The target is a phage tail fiber assembly protein, and the binder is a 90-residue minibinder.

Target sequence: MKAYQHIKNFKLTSTPPDNDFTRNAPPGTLFLVSEDGQEWYESQQLFSPDTAKIMYDADGVIWGVVNKPVSQRGDIYAVSMLWPVDMSVVEMDVDLCPDNCRGDGKWCYIDNCIKEIPVDYIGIAESKKSQLLAEAENIIQLLKRAVRLGMATDKERTRLEAWERYSVLVSRVDTAKPEWPQKPE

Starting binder sequence: MKVRVLSEGEDYEFIIEPEEGQEVSDMGFETVKAQIATRLYEKYKELKLKRLEWSLEGQRLSLSIYNFSKENAERALEIIEEVLEEYENN

A model of the two together, with the target as the first chain:
């Protein structure tokens, strides 16, 4: 019977445990520590080379899967391919991980099983709407600053109006039946 | 290291490779991956952007991001380039 690892809730830390890796890490290296105090790089050694590795968030959604050997790591199922910020890592028999399971947000880890999440078309459209609005807001704020300061060119004023119109149209998209407006240039 | 971008519609692949004659260690790739992933998660937290798909084959580290706007991809590229520049300077 194998003792499989399940290490929960890694978080970024500025004060990692003192170990050979943390002492010798290059400047700028980021560190993670799990809820039970395990440091990410050192904890990788605890995982079996022969098991599938699953990374999932607090809602159980899978964002990372190692379900095939990594040739650059000696043909093992290398857990080092994962970076579990605000996530948990679990290992399981490869046979229990569906071949088509990916870290694409369509799979969840619940009750020690991997299950496919039903497609949420409204949620997908809501996510896209938010992404487009955030993008537009960044562009609009820069152009508005130029106009407010009296520094805007005629091209910048035209571009500002186009992006503001686009933002309004995106905000009105019905996520149950989305029709996405064309982005300005 | 250097980065190039492949795109098809709203899907993007950022391919990170050593400069000519350079060889990057496993820890070098891990450091770059961790820095990129962390900064992208923080930059796009409100968009629930946890769909970062990584692969490593030889000396090629690839990041795939799906359903991503062109403007967001340009900003992601800027973040990736900053990480690579910092890596080369340290």

The site is formed largely by target loops. The starting binder's first helix lies against target F21, L30, W83 and V85, while a binder loop rests on target W63. All structures and binding outcomes here come from computation, and none has been measured.

## Variant 1: position 52

Problem: Is predicted binding tighter or looser after L to M at position 52?

Solution: Tighter, so this becomes the running best. In the binder's loop, leucine only grazes target W63, and methionine grazes both W63 and G103. Binder Y44 also settles against W63, so the benefit may be indirect.

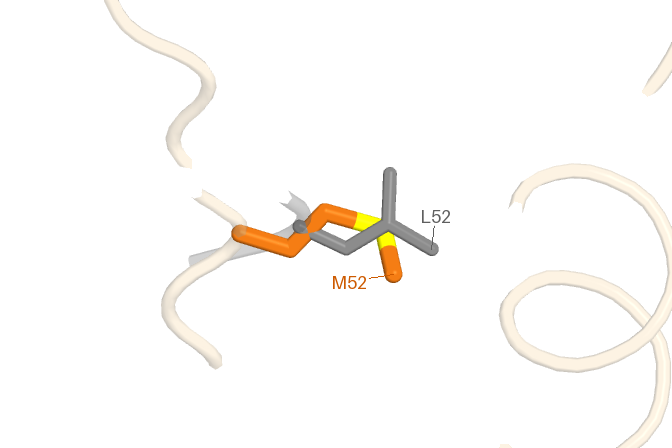
L to M at position 52, old side chain gray and new orange; target residues, blue in close-ups, are too distant to appear here. The close-ups each come from a single predicted structure, whose polar contacts are dashed; the text counts only contacts that most of the models share.

## Variant 2: position 30

Problem: How does E to S at position 30 compare with the running best in predicted affinity?

Solution: It falls short. Glutamate on the first helix forms a salt bridge with target R73, which the short, uncharged serine hardly reaches. That loss probably contributes, although binder contacts with target S80, W83 and W63 disappear too.

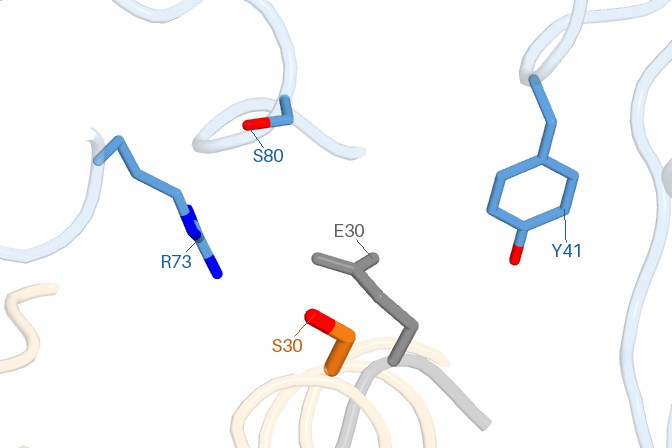
E to S at position 30, with target Y41, R73 and S80.

## Variant 3: position 31

Problem: In what direction, if any, does T to I at position 31 move modelled binding?

Solution: Upward, and the mutation is kept. Threonine on the first helix only brushes target P26, G28 and T29, whereas isoleucine sits against P26 and G28. Its larger, nonpolar side chain plausibly suits the proline ring and the exposed glycine backbone.

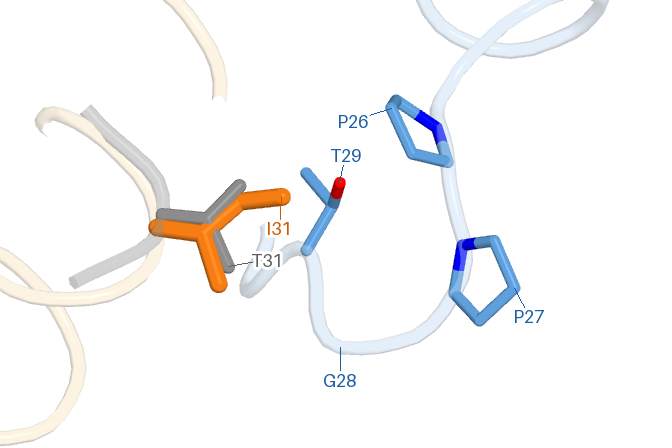
T to I at position 31, with target P26, P27, G28 and T29.

## Variant 4: position 53

Problem: How does E to N at position 53 rate as a change to predicted binding?

Solution: Very harmful, most likely. This third-strand residue trades a light touch on target R102 for one on G103. Binder Y41 and Y44 both leave target W63, while a salt bridge to R73 appears. Removing a negative charge near R102 may unsettle this region.

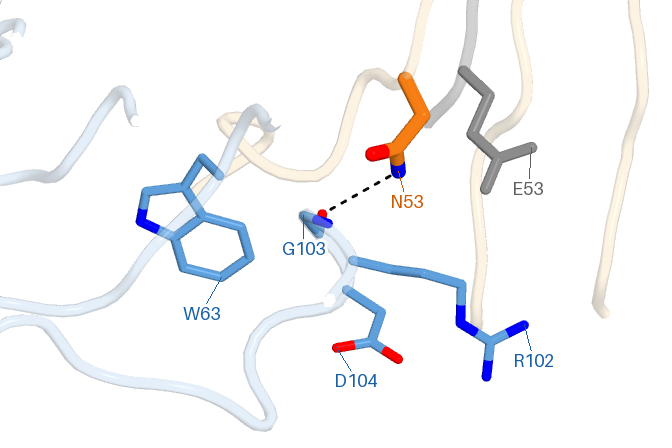
E to N at position 53, with target W63, R102, G103 and D104.

## Variant 5: position 31

Problem: With I to L at position 31, would the binder lose grip?

Solution: Yes, its predicted grip loosens greatly. Leucine lies against target T29 instead of P26 and G28, and the pose shifts, costing binder M27 its contact with target P26. The two side chains are equal in size, so their different branching is a likely cause.

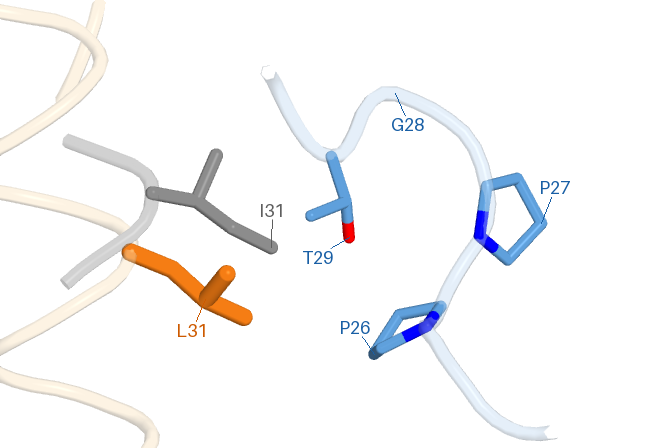
I to L at position 31, with target P26, P27, G28 and T29.

## Variant 6: position 27

Problem: Tighter or looser computed binding after M to N at position 27?

Solution: Much looser. Methionine on the first helix nestles among target F21, P26 and T29, while asparagine only skims P26. A short, polar amide seems a poor substitute for a long, flexible side chain on this largely nonpolar patch.

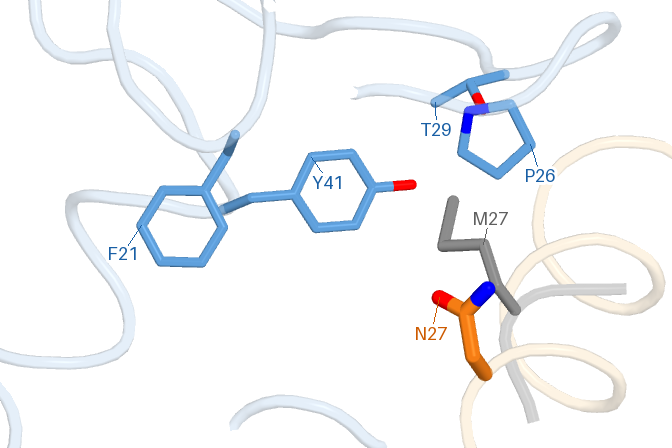
M to N at position 27, with target F21, P26, T29 and Y41.

## Variant 7: position 51

Problem: How does the expected affinity with R to G at position 51 compare with the running best?

Solution: It far outperforms the running best and replaces it. The loop arginine lies against target D104 but brings its positive charge close to R102. Glycine only brushes W63 and G103, and binder D11 and D26 gain salt bridges to target R102 and R73, respectively. Removing both repulsion and bulk may let the binder seat better.

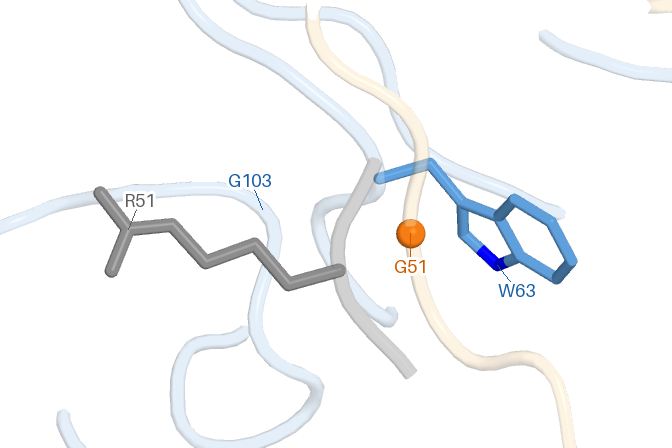
R to G at position 51, with the old binder laid onto the new pose, beside target W63 and G103.

## Variant 8: position 34

Problem: Which way, if any, does A to S at position 34 move predicted binding?

Solution: It stays put, and alanine remains. On the first helix, alanine meets target L30 and W83, while serine retains only W83. Serine is apparently small enough to be tolerated despite its polar hydroxyl.

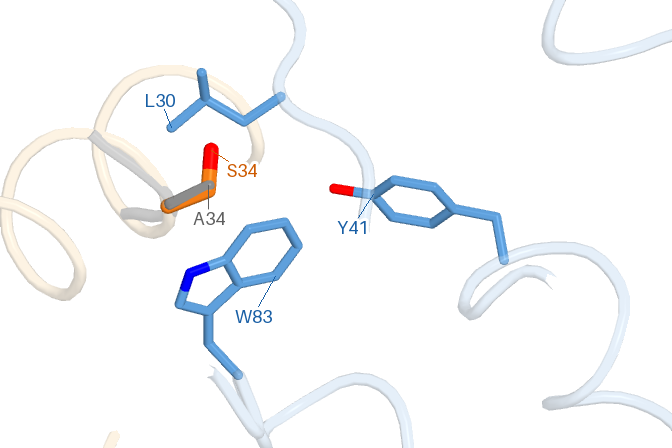
A to S at position 34, with target L30, Y41 and W83.

## Variant 9: position 88

Problem: How would you rate E to D at position 88 for modelled binding?

Solution: Neutral, most likely. Neither residue makes lasting contact with the target from this spot on the second helix, and the charge is unchanged.

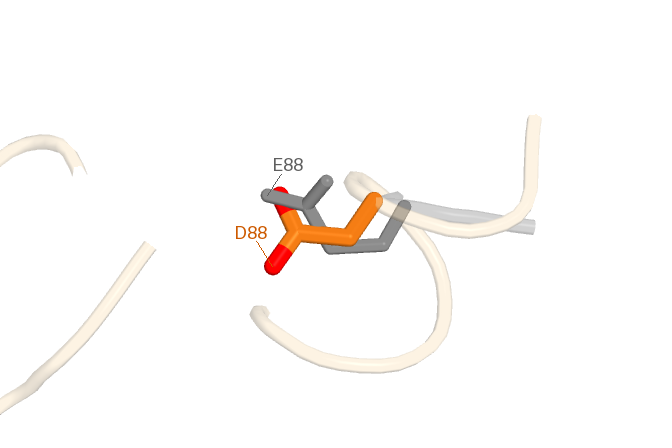
E to D at position 88, with no target residue near enough to draw.

## Variant 10: position 53

Problem: Would E to D at position 53 cost the binder grip?

Solution: No, its predicted grip stays about the same. In the running best, glutamate now lies against target G64, R102 and G103 and hydrogen-bonds to the backbone of V65 and G103. Aspartate loses the packing but keeps those bonds. Charge may matter more than length, although asparagine's loss comes in a binder that still has R51.

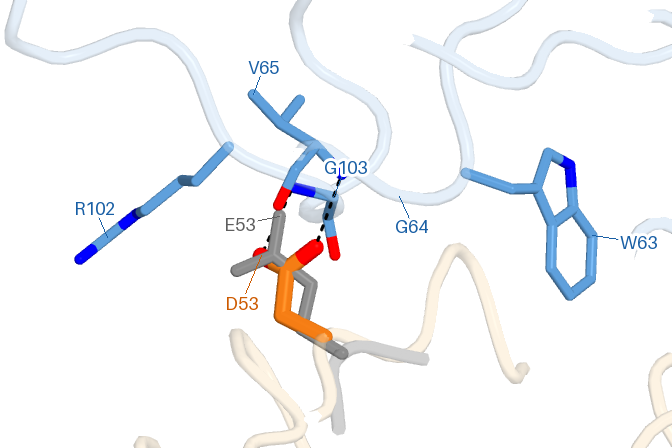
E to D at position 53, with target W63, G64, V65, R102 and G103.

## Variant 11: position 57

Problem: Tighter or looser predicted binding after E to Q at position 57?

Solution: Neither, really. This third-strand glutamate only grazes target Q72, and glutamine grazes S71 and Q72. Removing the charge breaks no salt bridge with the target.

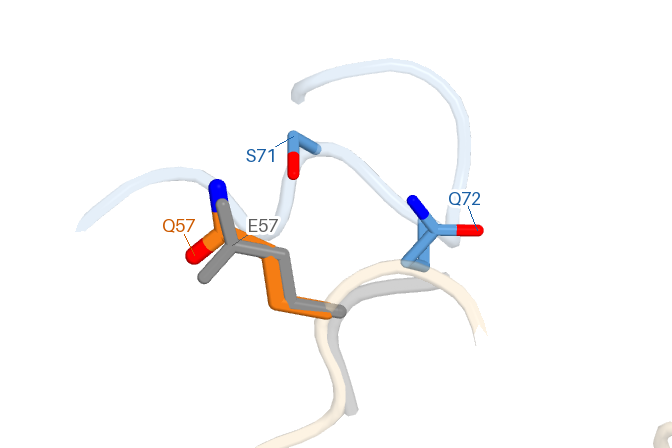
E to Q at position 57, with target S71 and Q72.

## Variant 12: position 31

Problem: Where does I to N at position 31 stand against the running best in computed affinity?

Solution: It matches it closely, and isoleucine stays. Asparagine gives up the packing on target P26 and G28, only skimming P26 and T29, and binder Q35 loses its hydrogen bond to G28. The contacts do not explain this tolerance, and hydrophobicity alone cannot account for the results here.

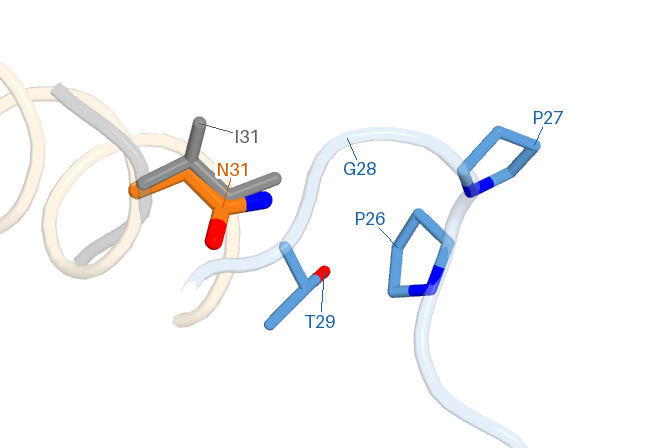
I to N at position 31, with target P26, P27, G28 and T29.

## Variant 13: position 51

Problem: In what direction, if any, does G to F at position 51 move expected binding?

Solution: Downward. Phenylalanine presses on target G103 and D104, but the salt bridges from binder D11 and D26 vanish, as does a backbone hydrogen bond between binder M52 and target W63. The ring's bulk probably keeps the loop from seating.

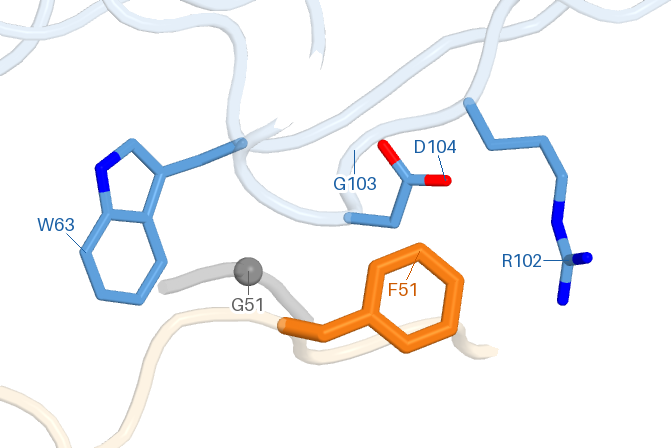
G to F at position 51, with target W63, R102, G103 and D104.

## Variant 14: position 35

Problem: How does Q to M at position 35 rate for predicted binding?

Solution: Neutral, most likely. Glutamine on the first helix hydrogen-bonds to the backbone of target G28 and rests on L30. Methionine loses the bond and hardly meets L30, which suggests that these contacts are dispensable.

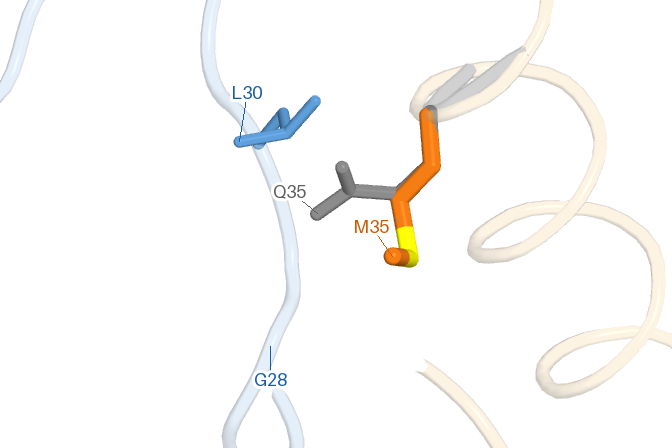
Q to M at position 35, with target G28 and L30.

## Variant 15: position 67

Problem: Would a variant with N to E at position 67 lose grip?

Solution: No, its modelled grip is about the same. This loop residue swaps a hydrogen bond to the backbone of target D104 for packing and a salt bridge with K106, seemingly an even trade.

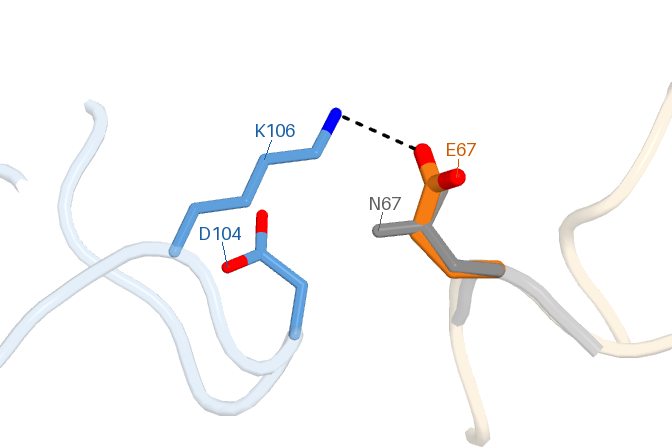
N to E at position 67, with target D104 and K106.

## Variant 16: position 51

Problem: Tighter or looser computed binding after G to I at position 51?

Solution: Much looser. Unlike glycine, isoleucine lies against target G103, D104 and G105. Other contacts form too, but binder D11 and D26 lose their salt bridges and Y44 leaves target W63. As with phenylalanine, bulk appears costly even without a positive charge.

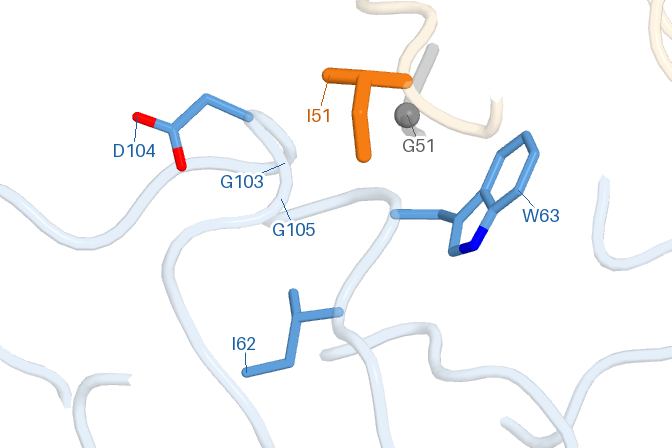
G to I at position 51, with target I62, W63, G103, D104 and G105.

## Variant 17: position 54

Problem: How does W to F at position 54 compare with the running best in predicted affinity?

Solution: The two match closely. Either aromatic ring on the third strand only brushes target M81, so shrinking it sacrifices little contact.

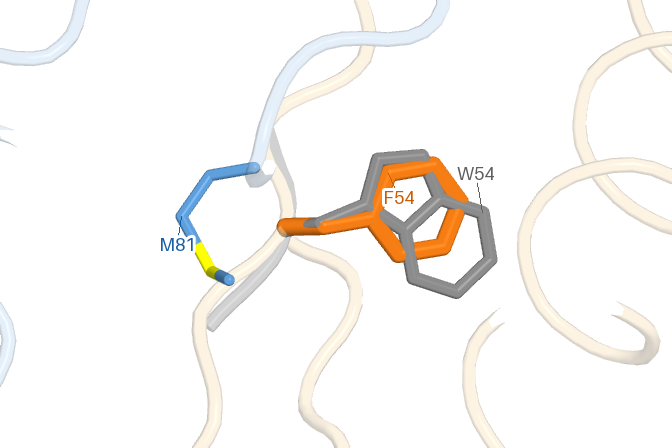
W to F at position 54, with target M81.

## Variant 18: position 67

Problem: Which way, if any, does N to D at position 67 move modelled binding?

Solution: It stays put, and asparagine remains. Aspartate drops the hydrogen bond to target D104 and scarcely reaches K106, so that bond appears to contribute little.

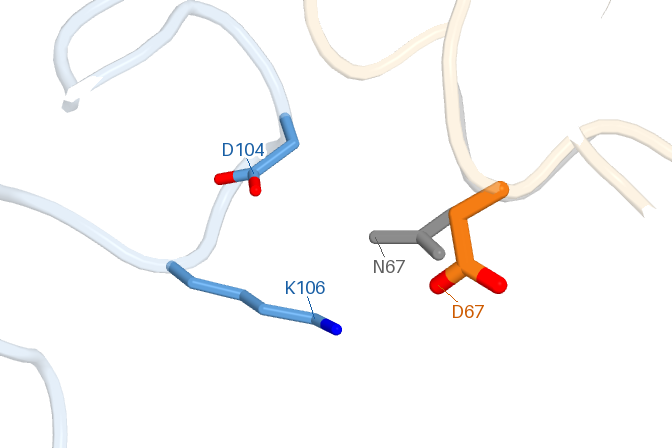
N to D at position 67, with target D104 and K106.

## What the target wants

The best design overall carries T to I at position 31, R to G at position 51 and L to M at position 52. It is predicted to bind far better than the start, with a confidently modelled interface.

Final binder sequence: MKVRVLSEGEDYEFIIEPEEGQEVSDMGFEIVKAQIATRLYEKYKELKLKGMEWSLEGQRLSLSIYNFSKENAERALEIIEEVLEEYENN

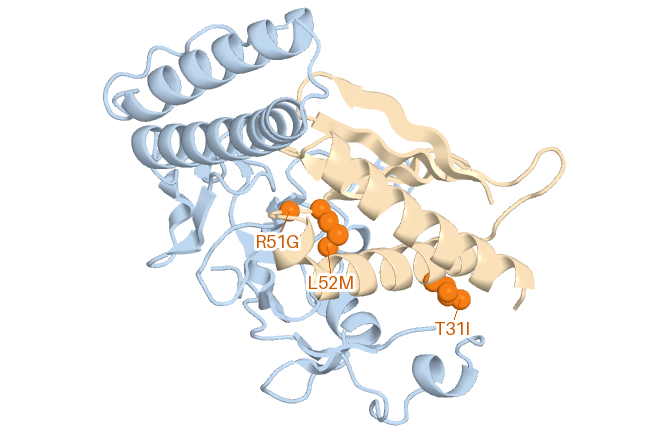
The final complex, target pale blue and binder pale orange, with side chains that differ from the start as orange spheres.

On the binder's first helix, the predictions favor a long, nonpolar methionine at 27 against target F21 and P26, and glutamate over serine at 30. Isoleucine suits position 31, though asparagine does about as well. Around target W63 and R102, they favor glycine at 51, methionine at 52 and an acidic residue at 53. The best model also sets aromatic binder Y41 and Y44 against target W63 and pairs acidic D11 and D26 with target arginines, though no variant tests these positions directly.

Binder positions 34, 35, 54, 57, 67 and 88 tolerate the mutations tried. The predictions argue against asparagine at 27 or 53, leucine at 31, and a bulky or positively charged side chain at 51.